# Shaping a nanobody against a CopG family regulator

The starting design is a 112-residue nanobody that uses its framework, CDR2 and CDR3 to lie against a CopG family transcriptional regulator from Neisseriales, possibly just one domain of that protein.

Target sequence: MKPAFQHLATATLFALSTAAWAGPQATLYKSPGCGCCGEHARYLEQQGWQIRQIESNDMSAIKTRYGTAAAPSCHTLVVGKYAIEGHVPVAAIDKLLKQQPKNVKAISAPGMPANSPGMGPYTPGTIDVVAVDAAGKVKPWGKF

Starting nanobody: EVQLVESGGGLVQAGGSLRLSCVASGIGDLSSYMAWYRQPPGNERDWVATIFGSDTYYADSVKGRFTVSRDNAKNTLYLQMNSLEPEDTATYYCWDLLKMIWGQGTLVTVSS

Backbone model:
Amino acid sequence: MKPAFQHLATATLFALSTAAWAGPQATLYKSPGCGCCGEHARYLEQQGWQIRQIESNDMSAIKTRYGTAAAPSCHTLVVGKYAIEGHVPVAAIDKLLKQQPKNVKAISAPGMPANSPGMGPYTPGTIDVVAVDAAGKVKPWGKF
Amino acid sequence: EVQLVESGGGLVQAGGSLRLSCVASGIGDLSSYMAWYRQPPGNERDWVATIFGSDTYYADSVKGRFTVSRDNAKNTLYLQMNSLEPEDTATYYCWDLLKMIWGQGTLVTVSS
């Protein structure tokens, strides 16, 4: 009778399968009590993202550190080498992460449009998003 | 069509000060989301400062010397530039981030 050593390896494979579908991991910085910031995190979590929320009493320092100060909004999301400023639709973030542009530090959704994700009912194709480089130059990223 | 118009540029000696203004032509307000950029001769436009509501942000090269502000009653954006250096010589532009429109620019020349 052979030992059950092979059955233990089978159980390990099931655990690895579930990890393969985890979405992007990111850190969201916000002022204390920013409700719409938390709703943007929830929107991303519904897309499979794993969001750690951190409150900061000095969001200006956060935005300077992550390169969003030229086009600031209510919160700053950090994913890999990039920052996502404000209520950015996931399609704009997916474009960024797929293309991996070297001349972009961040993308931002200027203002807080009422129809942006986390502010209200989202209308795809209506949110202007801009890209910000390391020098603070702002250029169109698209309409999402 | 809304146009942004800068004024207040000119020739100033190093160590001097200037205040730039930016107004929207026609009816309508400057957005709550405005910026100043500058273009040194022969170079690309560089970010200088951004104002978002009451919050202000500055490029490292101007921090402590320049102040961006807005007078809502006059519908005017300002850039107060103090302790000017020859390296501040540039055409200065205001930019509306929400409308994504540029002003025409105002030239600042800082001589030694």

Residues are numbered sequentially along each chain, without an antibody numbering scheme. All structures and outcomes here are computed predictions, and no binding has been measured.

In the framework, nanobody E44 and D46 form salt bridges with target K137, Y37 hydrogen-bonds to the backbone of target G136, and W47 rests against target A69, A70 and G136.

In CDR2, T50 hydrogen-bonds to the backbone of target A70 and touches P72. F52 covers target P72 and S73, while Y57 spans the target's helical S60 and K63 and its loop residues A69 and P72. In CDR3, W95, L97, L98 and M100 meet target V138, A71, P110 and V130, respectively.

Each trial mutates the template, meaning the best nanobody so far, and is compared with it.

## Trial 1: M100L

Problem: What happens when the CDR3 methionine becomes leucine?

Solution: M100L is far inferior by the score, so the template stays. M100 lies against V130 on a target strand, but the mutant cannot be placed reliably on the target. Branched leucine may fit less easily than flexible methionine in these surroundings, although there are no new contacts to confirm this.

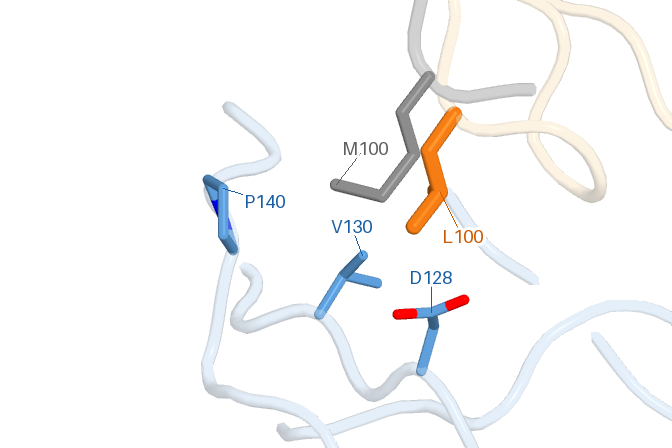
M100L near target D128, V130 and P140, with the old side chain gray, the new one orange and target residues blue. In every panel, a dashed line is a polar contact in that particular model; only those that persist from model to model count as bonds in the text.

## Trial 2: L98Y

Problem: How does tyrosine fare in place of this CDR3 leucine?

Solution: L98Y is predicted to destabilize the complex severely and is dropped. L98 makes a nonpolar contact with target P110, whereas tyrosine leaves the binding arrangement uncertain. Its ring shape or hydroxyl may suit this loop poorly.

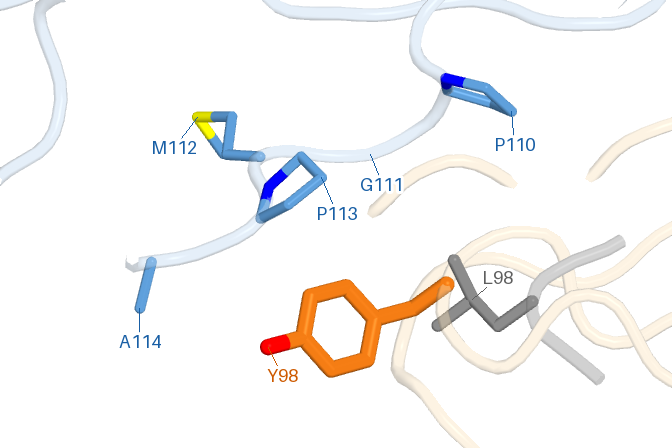
L98Y beside the target stretch from P110 to A114.

## Trial 3: W95Y

Problem: Does it matter which aromatic residue occupies position 95 of CDR3?

Solution: W95Y is superior by the score and becomes the template. W95 touches target V138, while Y95 has no consistent partner at this stage. Elsewhere, nanobody M100 gains contact with target D128. The smaller ring may let CDR3 settle differently, repaying the lost contact.

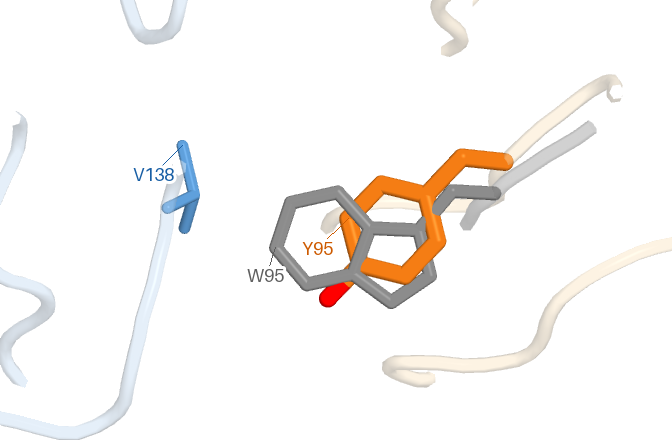
W95Y with target V138.

## Trial 4: Y33L, L98W and M100K

Problem: What follows from combining Y33L in CDR1 with L98W and M100K in CDR3?

Solution: Together they are predicted to stabilize the complex, and all three are carried forward. In the template, Y33 hydrogen-bonds to the backbone of target A71 and P72 and also touches P110 and G111. L33 gives up those bonds and keeps only nonpolar contact with P72 and P110.

Position 98 shifts from target P110 and G111 to G111, M112 and P113, and nanobody F52 now reaches G111 too. K100 stays against target D128 and adds a salt bridge to it. Better loop coverage or charge pairing could explain the gain, but no mutation can be credited individually.

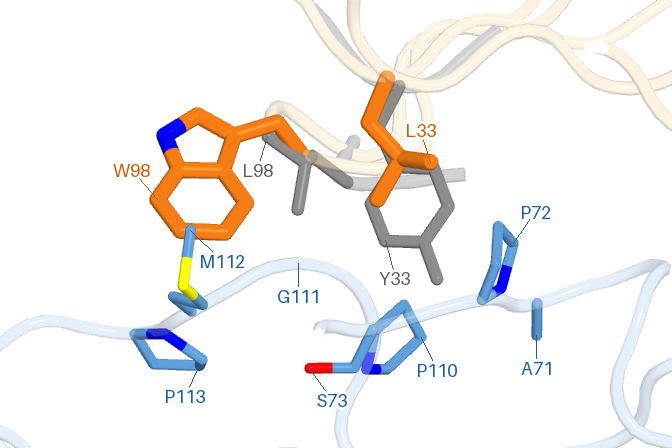
Y33L and L98W among target A71 to S73 and P110 to P113.

## Trial 5: L33F, Y57P and L97M

Problem: How does the nanobody respond to L33F, Y57P and L97M, one mutation in each CDR?

Solution: By the score, this variant is greatly inferior and is discarded. The template has L33 on target P72 and P110, Y57 across S60, K63, A69 and P72, and L97 on A71. No dependable arrangement emerges for the mutant. Proline removes a broad ring and constrains the backbone, making it a plausible culprit, but the other mutations may contribute.

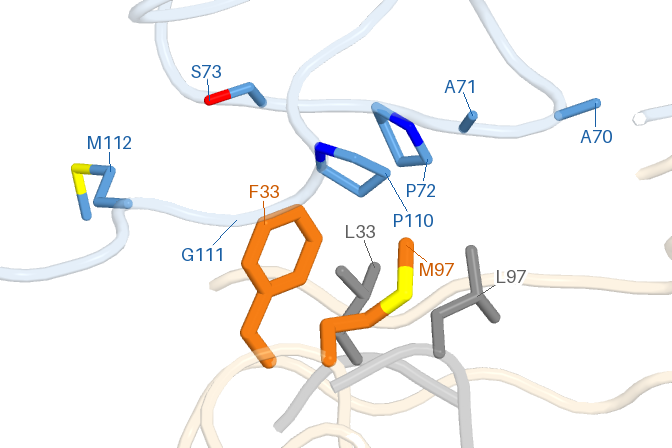
L33F and L97M near target A70 to S73 and P110 to M112.

## Trial 6: Y57L

Problem: What is the effect of leucine in place of the CDR2 tyrosine?

Solution: The prediction is a less stable complex, so Y57 stays. L57 touches the same target residues, S60, K63, A69 and P72, so the identity of its partners does not explain the loss. A flat ring with a polar tip may match this partly polar surface more closely.

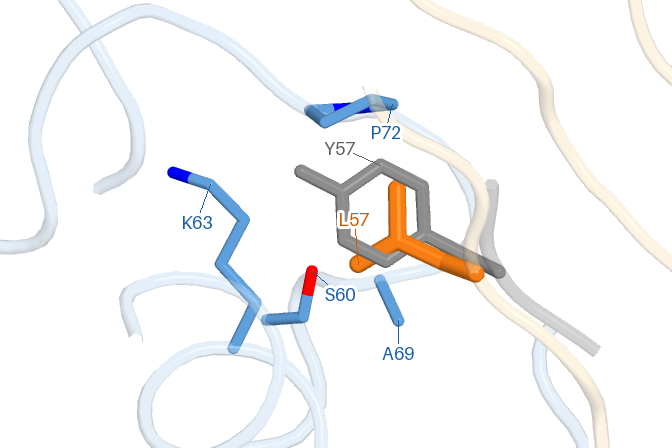
Y57L against target S60, K63, A69 and P72.

## Trial 7: K100L

Problem: What if the lysine at CDR3 position 100 becomes leucine?

Solution: K100L is predicted to stabilize the complex and joins the template. The salt bridge to target D128 disappears, but L100 still touches that residue and also reaches V130. Nanobody L97 gains contact with target P110. Nonpolar packing may be worth more here than a charge pair competing with water.

Leucine at this position fares very badly in trial 1. The nanobody has since acquired W95Y, Y33L and L98W, so the value of L100 appears to depend on its surroundings.

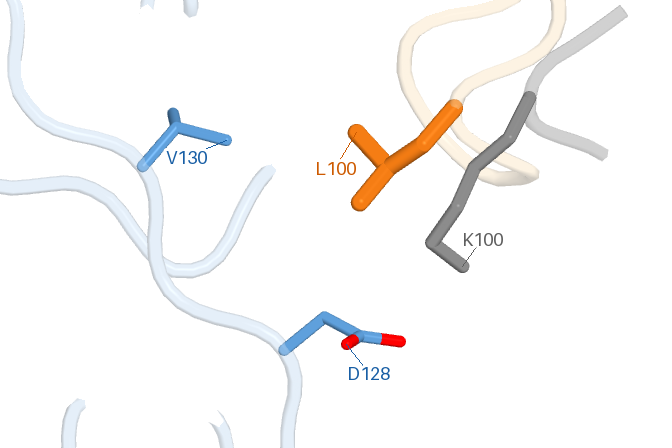
K100L beside target D128 and V130.

## Trial 8: S31T

Problem: What does adding a methyl group to this CDR1 serine do?

Solution: The score rates S31T superior, and it is kept. Neither residue touches the target consistently, so contacts do not explain the gain. Threonine's branching might influence the shape of CDR1.

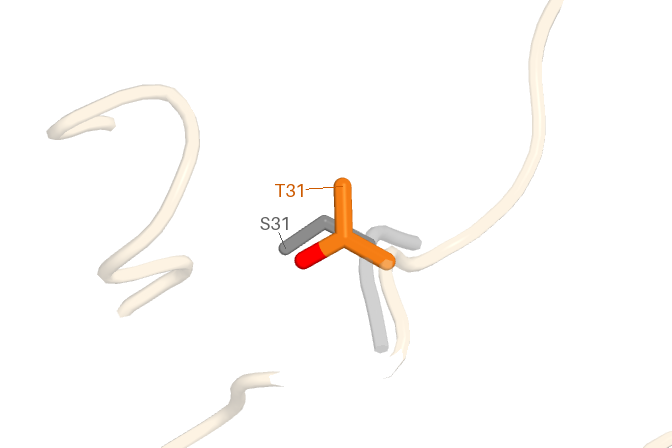
S31T, with no target residue close enough to be drawn.

## Trial 9: L30G

Problem: How does the design fare without the side chain at CDR1 position 30?

Solution: L30G is inferior by the score, and leucine remains. Neither version has a lasting target contact. Glycine may loosen the loop or remove packing within the nanobody.

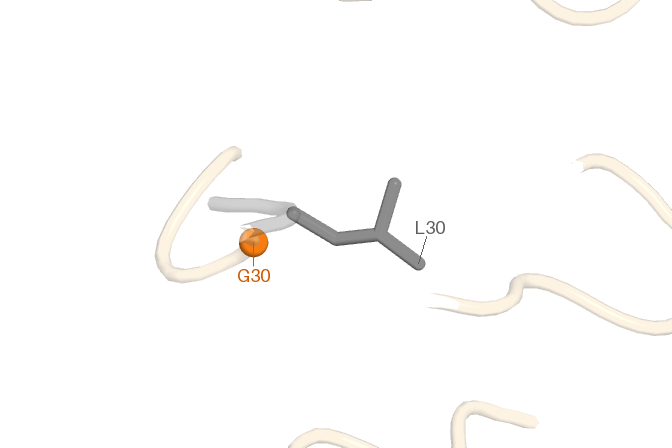
L30G, with no target residue near enough to show.

## Trial 10: D29S

Problem: What comes of replacing the CDR1 aspartate with uncharged serine?

Solution: Predicted stability is essentially unchanged, and the template keeps D29. Neither side chain engages the target steadily, which fits a charge that matters little to this interface.

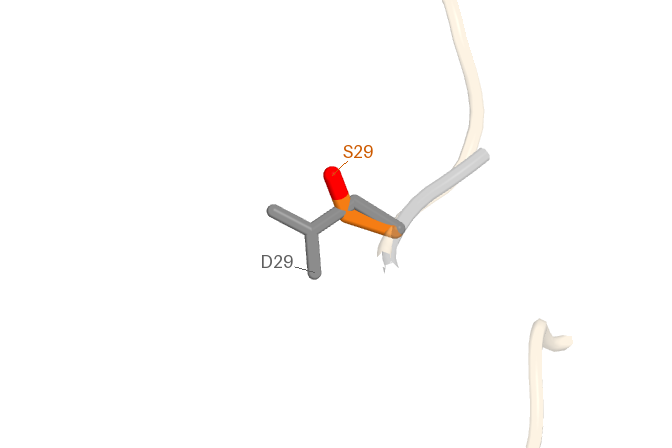
D29S, with no target residue within drawing range.

## Trial 11: Y57Q

Problem: How does glutamine compare with tyrosine at CDR2 position 57?

Solution: Y57Q is predicted to destabilize the complex greatly and is not kept. In this template, Y57 hydrogen-bonds to target S60 as well as lying across S60, K63, A69 and P72. Q57 hydrogen-bonds to S60, including its backbone, and to T64, but retains packing only with A69. The added bonds apparently cannot replace the ring's coverage. Leucine, which preserves those packing partners, costs less in trial 6.

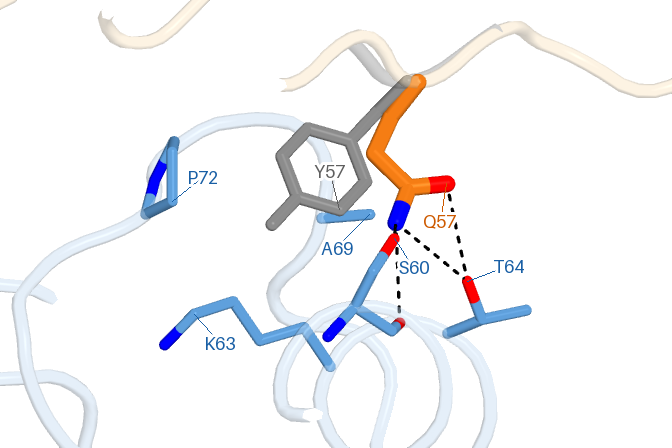
Y57Q with target S60, K63, T64, A69 and P72.

## Trial 12: F52W, W98L and K99R

Problem: What results from F52W in CDR2 together with W98L and K99R in CDR3?

Solution: The combination is superior by the score and becomes the template. W52 keeps phenylalanine's contacts with target P72, S73 and G111 and extends to C74 and M112. Position 98 gives up its hold on target G111 and M112, with leucine only grazing P110 and G111. Neither K99 nor R99 has a regular target partner, and nanobody Y57 loses its hydrogen bond to target S60.

W52 seems to take over the M112 contact from W98 while bridging two target loops. This trial cannot separate the three contributions, however.

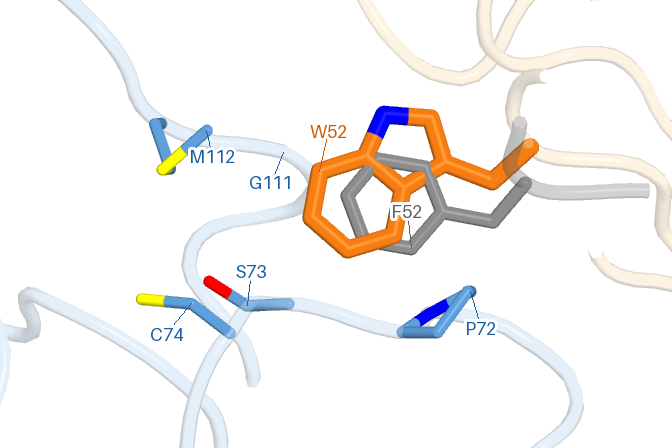
F52W beside target P72, S73, C74, G111 and M112.

## Trial 13: Y57L, L97Y and L100T

Problem: How does Y57L in CDR2 fare alongside L97Y and L100T in CDR3?

Solution: Strong destabilization is predicted, and the template stands. Besides Y57's patch, the mutations affect L97 on target A71 and P110, and L100 on D128 and V130. The variant has no trustworthy placement. Y57L is already unfavorable alone, and extra bulk at 97 or less nonpolar surface at 100 may compound the loss.

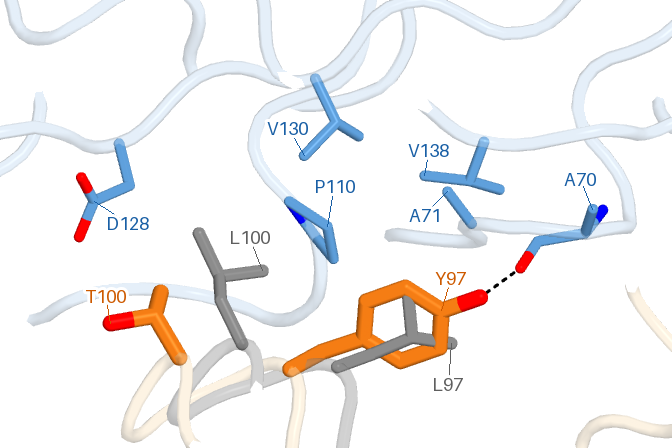
L97Y and L100T near target A70, A71, P110, D128, V130 and V138.

## Trial 14: Y57Q, L97A and L100Y

Problem: What happens with glutamine, alanine and tyrosine at those same positions, respectively?

Solution: This set is far inferior by the score and is left behind. The template's contacts at all three sites give way to an unresolved arrangement. Y57Q alone causes a large loss in trial 11, so little can be concluded about shortening L97 or enlarging L100.

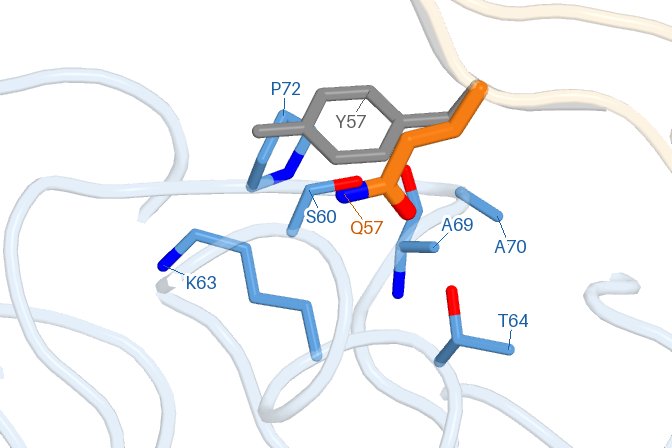
Y57Q, with the variant laid onto the earlier design's pose, near target S60, K63, T64, A69, A70 and P72.

## Trial 15: T50D, Y57H and L97N

Problem: What is the effect of T50D and Y57H in CDR2 plus L97N in CDR3?

Solution: The complex is predicted to be much less stable, and none of these is adopted. T50 bonds to the backbone of target A70 and touches P72, while Y57 and L97 also cover alanine and proline surfaces. The mutant's position on the target is unclear. Burying more polar groups against these residues could be costly, though the blame cannot be divided.

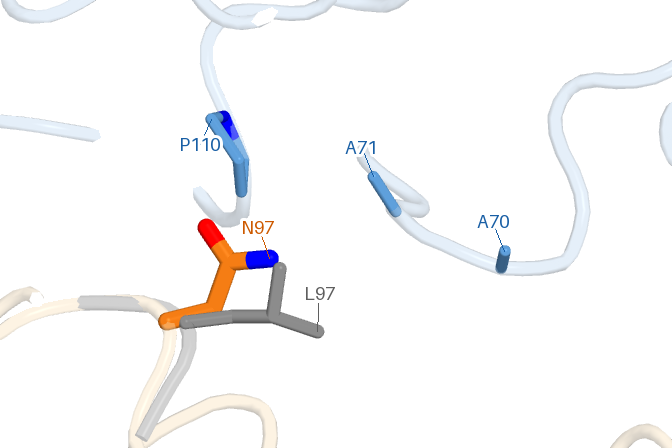
L97N, with the variant laid onto the earlier design's pose, near target A70, A71 and P110.

## Trial 16: W52V

Problem: What does valine do in place of the CDR2 tryptophan at position 52?

Solution: W52V is sharply inferior by the score, so W52 stays. Valine retains target P72 but loses S73, C74, G111 and M112. It is presumably too short to bridge the loops, which suggests that reach matters here as well as hydrophobicity.

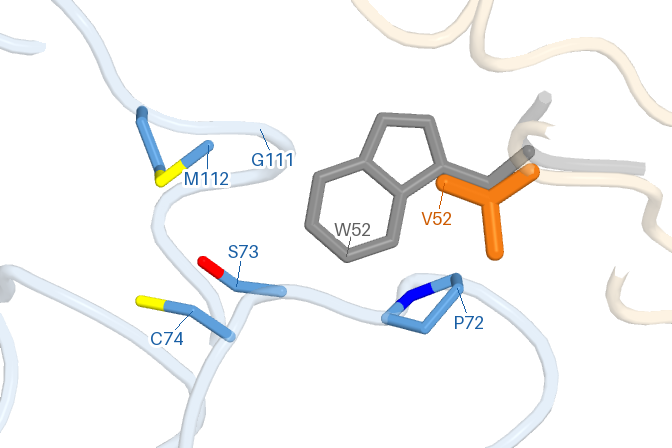
W52V with target P72, S73, C74, G111 and M112.

## The resulting design

The best design overall comes from trial 12. It is far superior to the start by the score, and its interface is predicted with confidence. It carries S31T, Y33L, F52W, W95Y, K99R and M100L, with position 98 back at leucine. In this model, nanobody Y95 and Y37 both touch target V138.

Final nanobody: EVQLVESGGGLVQAGGSLRLSCVASGIGDLTSLMAWYRQPPGNERDWVATIWGSDTYYADSVKGRFTVSRDNAKNTLYLQMNSLEPEDTATYYCYDLLRLIWGQGTLVTVSS

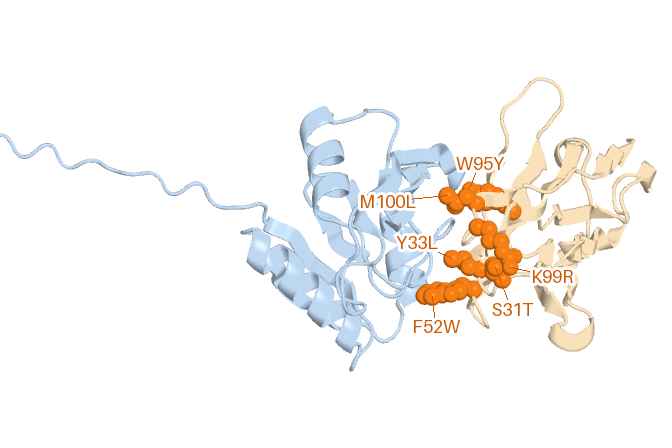
The whole final complex, with the target pale blue, the nanobody pale orange and side chains that differ from the start as orange spheres.

## What this target wants

The predictions favor broad aromatic side chains in CDR2: tryptophan at 52 to bridge the target's P72 and G111 loops, and tyrosine at 57 to span S60, K63, A69 and P72. Around them, the best design places leucines at 33 and 97 against the alanine- and proline-rich loops. Tyrosine is preferred to tryptophan at 95, and leucine at 100 suits target D128 and V130, though only in the later background.

Nanobody Y37, W47 and T50, and the E44 and D46 salt bridges to target K137, persist from start to finish, but none is tested alone.

The predictions argue against shrinking position 52, replacing Y57 or putting glycine at 30, and tyrosine at 98 fares badly in the starting design. Above all, they warn against trading broad packing for extra hydrogen bonds or salt bridges.